# Mutating a minibinder against a HIT domain-containing protein

The target was a HIT domain-containing protein from Streptomycetaceae: MIPDHPQSHSAHSPATSAWPADFTAHRIGAGCPMCRNDFDADDIGWGLLVRRGEVSNAYLWRSGQVRGYAVVIYTGRHVAEPTELDEGEAAAFWRDVLALGRAVEALYEPLKMNYLLLGNQIPHAHWHCVPRREAGTDPAPGGPLPFDALDLGRQDEEQLQADARALRRLLPPSGRPGVRR

The starting minibinder was: MSGIKSPRAAKNYIFWLLFKLRMAAWKARQGFLTPEMREKKRRYFLEEFGYVADYMSEEEIREFFRLLEELS

All structures and binding effects described here were predicted by computation, not measured.

## Trial 1: Phe15Met, Met37His and Lys41Arg

Phe15Met, Met37His and Lys41Arg were compared with the template (the best design so far, here the starting one), and the predicted advantage went to the template by a wide margin. In the binder's first helix, Phe15 had rested against target Pro33 and Arg36, whereas methionine kept only Arg36. In the second helix, His37 lost methionine's contact with target Ala149, and Arg41 moved its salt bridge from target Asp151 to Asp148. The whole binder also shifted, and no single mutation could be blamed. None was kept.

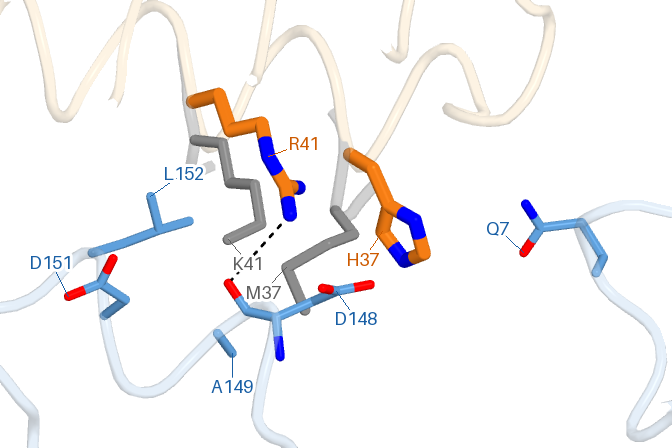
Lys41Arg and Met37His near target Asp148, Ala149, Asp151 and Leu152, with old side chains in gray, new ones in orange and target residues in blue. Only one of the repeated predictions is pictured each time, with dashes for its possible hydrogen bonds; some don't hold up in repeat predictions, and the text doesn't count them.

## Trial 2: Thr34Ser and Met37Tyr

Where Thr34Ser and Met37Tyr were made, predicted affinity climbed. Binder position 34, in a loop, had no lasting contact in either form. Met37 had leaned on target Ala149, while tyrosine only grazed Ala149 and Asp148, so local contacts did not explain the gain. Farther away, binder Asn12 gained hydrogen bonds to target Arg36 and Asn37, and binder Arg8 settled against target Phe39, suggesting a better seated first helix. This variant became the template.

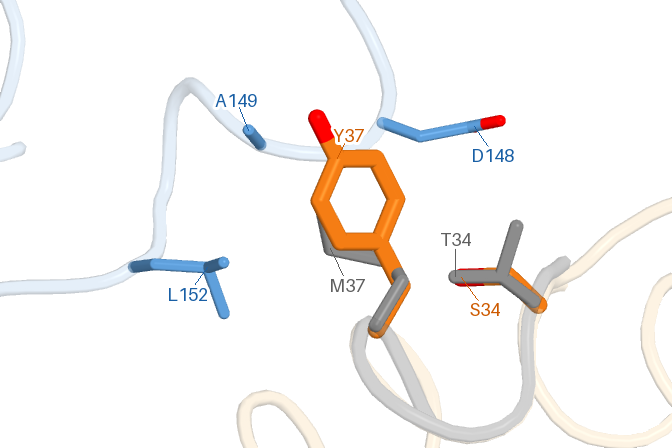
Met37Tyr and Thr34Ser, shown with target Asp148, Ala149 and Leu152.

## Trial 3: Gly50Ala and Tyr51Ser

Together, Gly50Ala and Tyr51Ser seemed to hurt predicted binding badly. Both lay in the binder's second helix, where position 50 had no stable contact before or after. Tyr51 had lain against target Arg154, which serine scarcely reached. An aromatic ring offers arginine a broad, electron-rich surface, so its removal was a plausible cause, although this pair did not isolate it. The template stood.

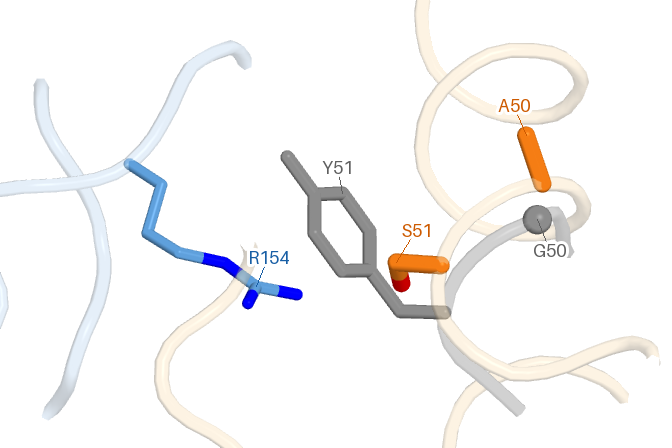
Tyr51Ser and Gly50Ala, shown with target Arg154.

## Trial 4: Met23Gln

Predicted affinity for the Met23Gln variant stayed about the same. In the binder's first helix, methionine had packed against target Pro20 and Gln121. Glutamine, similar in length but polar, instead hydrogen-bonded to the backbone of target Gln121. The new bond may have roughly repaid the lost packing and the cost of taking an amide out of water. The template kept Met23.

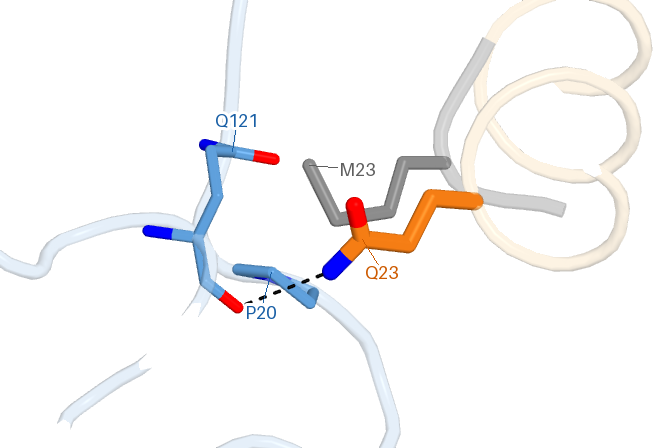
Met23Gln beside target Pro20 and Gln121.

## Trial 5: Ile4Arg, Lys41Gln and Tyr44Phe

The variant with Ile4Arg, Lys41Gln and Tyr44Phe gave a large loss in predicted affinity. It could not be placed reliably on the target, leaving only the old contacts as evidence. Binder Ile4, in the opening loop, had touched target Gly45. Binder Lys41 had formed a salt bridge with target Asp151 and a hydrogen bond to the Asp148 backbone, while binder Tyr44 had bonded to the Asp151 backbone. Both had also packed against target Leu152.

Glutamine lacks lysine's charge, phenylalanine lacks tyrosine's hydroxyl, and arginine put a charge where a hydrophobic group had been. Any of these could have contributed, and all were discarded.

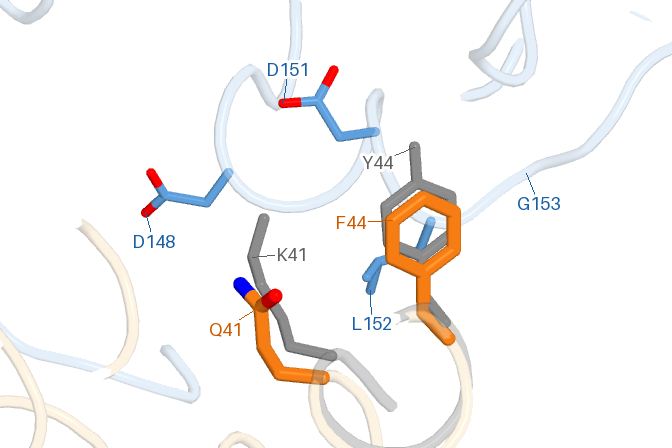
Tyr44Phe and Lys41Gln, shown with target Asp148, Asp151, Leu152 and Gly153.

## Trial 6: Ile4Ala, Trp16Phe and Glu48Tyr

With Ile4Ala, Trp16Phe and Glu48Tyr set against the template, the prediction strongly favored the template, which was retained. The variant's position on the target was uncertain. Binder Trp16, in the first helix, had nestled against target Trp46 and Ile122, a hydrophobic patch that a smaller ring might cover less well. Tyrosine could not reproduce the salt bridge from binder Glu48 to target Arg154, and Ala4 had less reach toward target Gly45. These possible costs could not be separated.

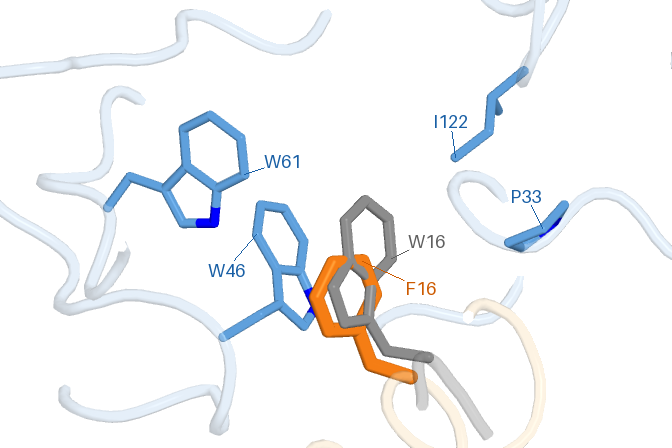
Trp16Phe, shown with target Pro33, Trp46, Trp61 and Ile122.

## Trial 7: Asn12Leu

Where Asn12Leu alone was made, predicted affinity fell steeply. From the binder's first helix, Asn12 had hydrogen-bonded to target Arg36, Asn37 and the backbone of Ile44, while resting on Phe39. Leucine is similar in size, but its side chain can neither donate nor accept hydrogen bonds, and the variant had no dependable bound model. That polar network probably helped position the helix. Asn12 stayed.

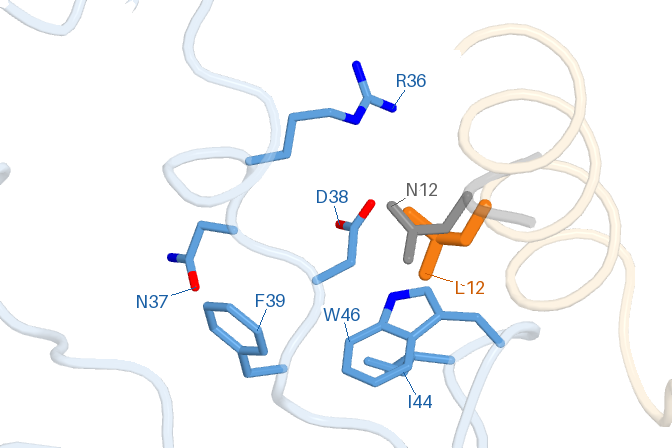
Asn12Leu, shown with target Arg36, Asn37, Phe39 and Ile44.

## Trial 8: Asn12Leu and Arg38Leu

Combining Asn12Leu with Arg38Leu appeared to do great harm to predicted binding. Here binder Leu12 was modelled against target Asp38 and Ile44, without asparagine's hydrogen bonds, and binder Ile4, Arg8 and Ala9 lost packing nearby. The binder's own position 38, in the second helix, held no steady contact as either residue. Since Asn12Leu had been damaging alone, it was the likelier cause. Neither mutation was carried forward.

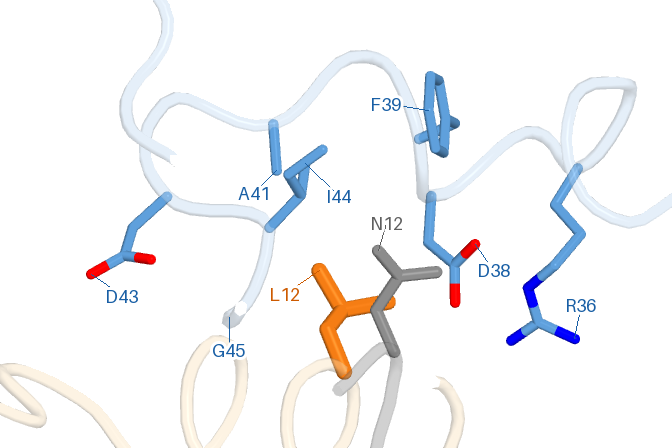
Asn12Leu, shown with target Arg36, Asp38, Phe39 and Ile44.

## Trial 9: Ala9Lys

Ala9Lys led to a large predicted loss of affinity. Binder Ala9, early in the first helix, had fitted its methyl group against target Asp43 and Ile44. A lysine next to an aspartate might look attractive, yet no trustworthy arrangement of the complex emerged. A site that alanine could already touch probably left too little room for a long side chain, whatever its charge. The template was unchanged.

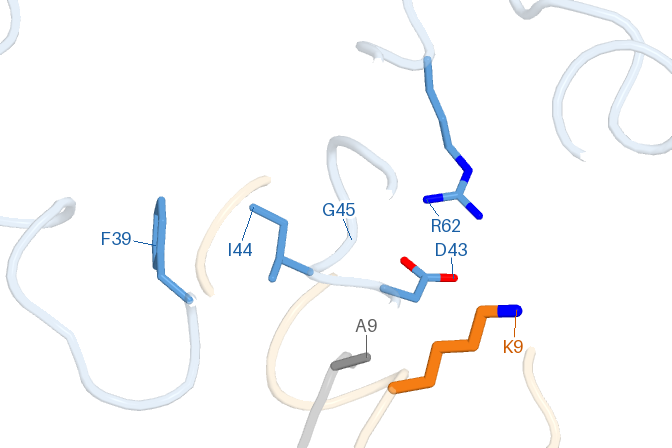
Ala9Lys, shown with target Phe39, Asp43, Ile44, Gly45 and Arg62.

## Trial 10: Tyr51Ser

Predicted affinity for the Tyr51Ser variant went down sharply. Serine lost the ring's contact with target Arg154, and the distant binder residues Ile4, Arg8 and Ala9 lost packing with target Gly45, Phe39 and Ile44, respectively. Tyr51Ser was thus sufficient for a loss like that in trial 3, without Gly50Ala. The ring may have steadied the binder's overall placement as well as covering the arginine. Tyr51 was retained.

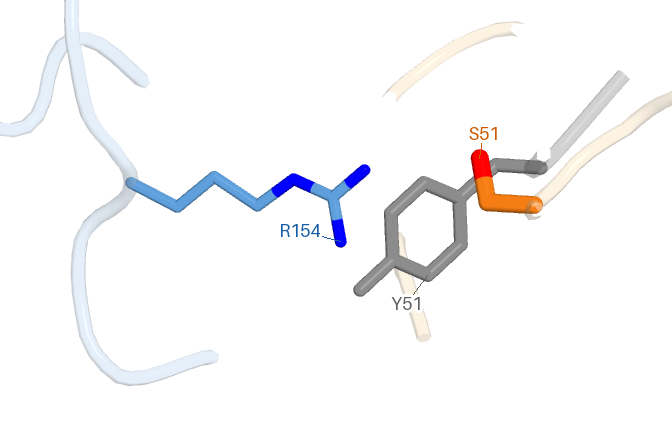
Tyr51Ser, shown with target Arg154.

## Trial 11: Pro35Glu, Lys41Arg and Arg66Glu

Between the template and a variant with Pro35Glu, Lys41Arg and Arg66Glu, the template held a large predicted advantage. Binder positions 35 and 66, in the second and third helices, made no persistent target contact in either design. Arg41 kept the salt bridge to target Asp151 and the packing with Leu152, but lost lysine's hydrogen bond to the Asp148 backbone.

Arginine's broad, flat tip may have fitted less well than lysine's compact one. However, as in trial 1, Lys41Arg was not isolated, and the new glutamates could have affected the binder's fold or its attraction to acidic target residues. All three mutations were dropped.

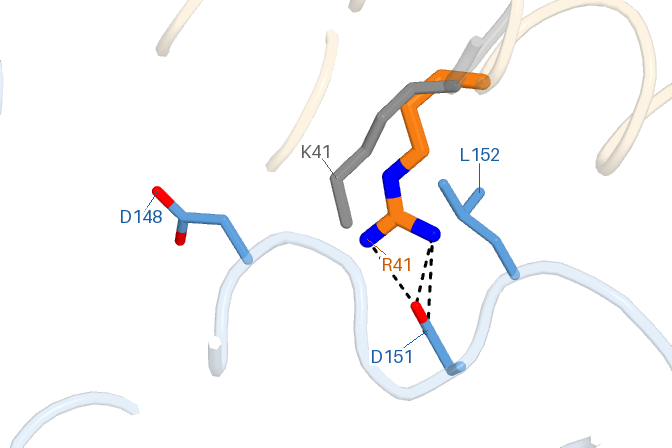
Lys41Arg beside target Asp148, Asp151 and Leu152.

## Trial 12: Tyr37Ile, Tyr44Trp and Ala53Lys

With Tyr37Ile, Tyr44Trp and Ala53Lys in place, computed affinity rose. All lay in the binder's second helix. Position 37 still only brushed target Asp148 and Ala149, and position 53 still had no regular partner. Tyr44 had bonded to the backbone of target Asp151 and packed against Asp151 and Leu152. Tryptophan hydrogen-bonded to the backbone at Asp151 and Gly153 and lay across Leu152 and Gly153.

Glycine leaves the backbone accessible to a broad ring, and tryptophan still carries a hydrogen-bond donor. Trp44 therefore offered a plausible explanation, though it was never tested alone. All three mutations entered the template.

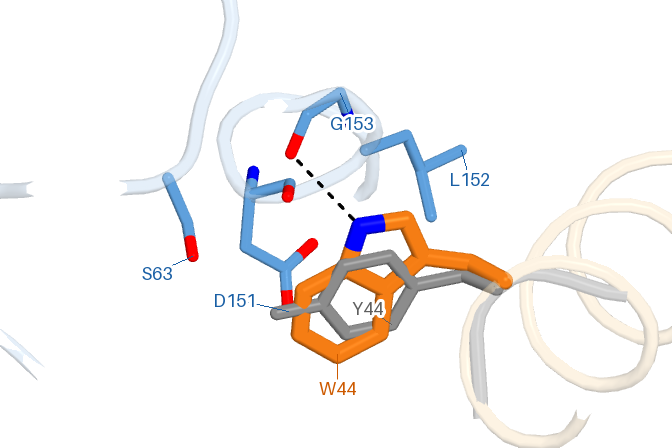
Tyr44Trp, shown with target Ser63, Asp151, Leu152 and Gly153.

## Trial 13: Ala10Arg

Ala10Arg seemed to help predicted binding. Neither residue at this first-helix position kept a contact with the target, so no direct interaction explained the result. Elsewhere, binder Met23 and Leu33 gained packing with target Gln121 and Asp148, respectively, while binder Phe32 lost its packing with target Ser17. A small adjustment in seating or a longer-range attraction to acidic target residues was possible. The variant became the new template.

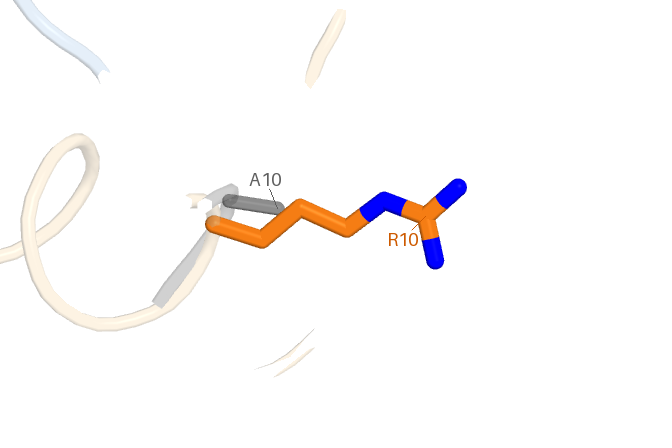
Ala10Arg, with no target residue near enough to be drawn.

## Trial 14: Gly3Ile, Gln30Val and Phe32Glu

Predicted affinity for the variant with Gly3Ile, Gln30Val and Phe32Glu was essentially unchanged. In the binder's opening loop, Ile3 packed against target Glu157, which glycine had hardly reached. Binder Val30 only skimmed target Ser17, and binder Glu32 skimmed target Ala18 and Asp148. Their predecessors had been similarly detached. These positions appeared peripheral, and a hydrophobic contact with a charged glutamate may have been worth little. The mutations were not adopted.

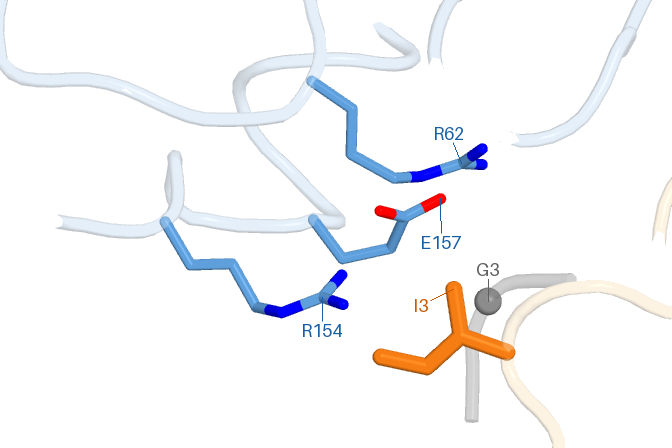
Gly3Ile, shown with target Arg62, Arg154 and Glu157.

## Trial 15: Ala9Leu

Ala9Leu brought a loss in predicted affinity. Leucine kept alanine's contact with target Asp43 but not with Ile44, and the binder moved. Its Ile4 and Arg8 came away from target Gly45 and Phe39, and its Asn12 lost the hydrogen bond to target Arg36. Both a charged and a hydrophobic replacement had now fared worse, pointing to size as the likely constraint. Ala9 remained.

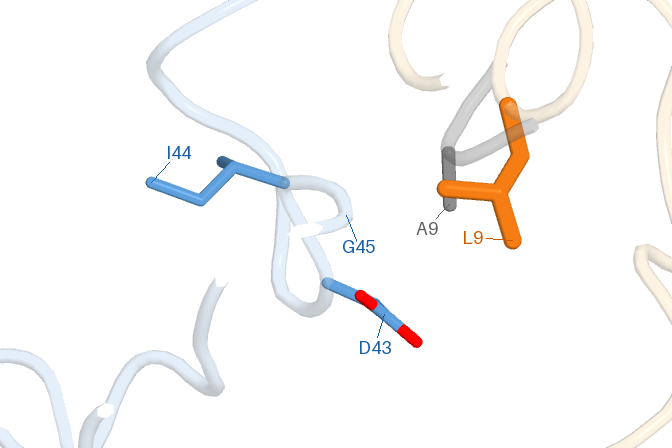
Ala9Leu, shown with target Asp43, Ile44 and Gly45.

## Trial 16: Met1Gln and Asn12Leu

When Met1Gln and Asn12Leu were weighed against the template, the predicted advantage lay with the template. The binder's first residue only grazed target Arg154 in either form. Leu12 again traded asparagine's hydrogen bonds for packing against target Asp38 and Ile44, and binder Arg8 and Ala9 lost contacts. As in trials 7 and 8, hydrophobic packing appeared unable to replace the polar network. Neither mutation was kept.

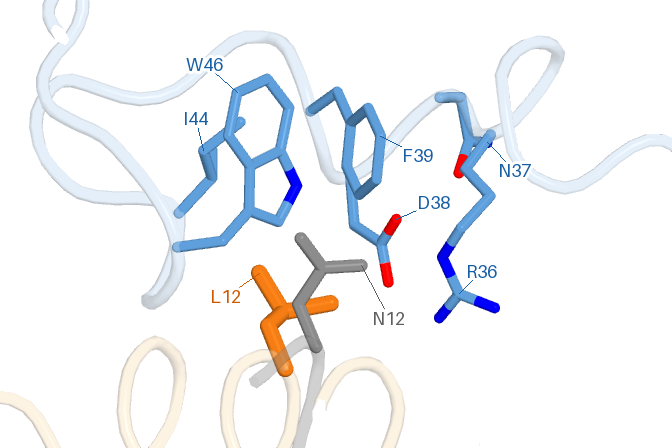
Asn12Leu, shown with target Arg36, Asn37, Asp38, Phe39 and Ile44.

## The best design and what the predictions favored

The best design was the template from trial 13. It differed from the start by Ala10Arg, Thr34Ser, Met37Ile, Tyr44Trp and Ala53Lys, and was predicted to bind far better, with a confidently modelled interface.

Its sequence was: MSGIKSPRARKNYIFWLLFKLRMAAWKARQGFLSPEIREKKRRWFLEEFGYVKDYMSEEEIREFFRLLEELS

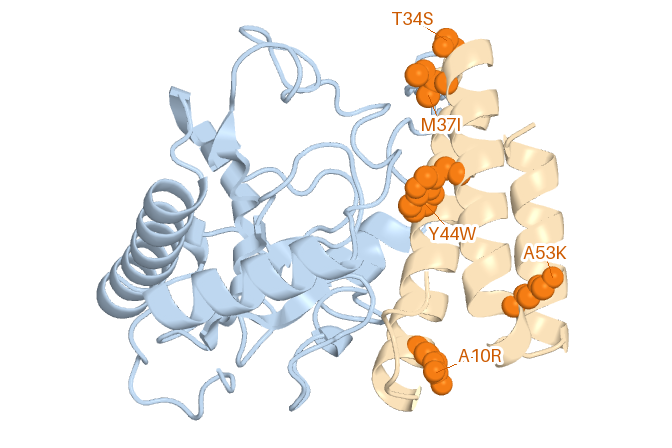
The whole final complex, with the target in pale blue, the binder in pale orange and side chains that differ from the start as orange spheres.

Along the binder's first helix, the predictions favored a small Ala9 against target Asp43 and Ile44, and a hydrogen-bonding Asn12 among target Arg36, Asn37 and Ile44. Arginine was preferred to alanine at position 10 despite having no steady contact. Binder Tyr13, Phe15, Trp16, Phe19 and Trp26 covered a largely hydrophobic target surface including Trp19, Pro20, Pro33, Trp46 and Ile122, although none of these binder rings was tested alone.

Toward the target's loop from Asp148 to Arg154, the favored design offered complementary charges: binder Lys27 to target Asp148, Lys41 to Asp151, and Glu48 to Arg154. It also offered broad rings, with binder Trp44 over target Leu152 and Gly153, and binder Tyr51 against target Arg154.

Glutamine at binder position 23 and the combined changes at 3, 30 and 32 were tolerated without predicted benefit. Replacing Phe15, Trp16, Lys41 or Glu48 looked risky, though only on the evidence of combined mutations. The predictions argued most clearly against adding bulk at position 9, replacing the amide at 12 with leucine, and removing the aromatic ring at 51.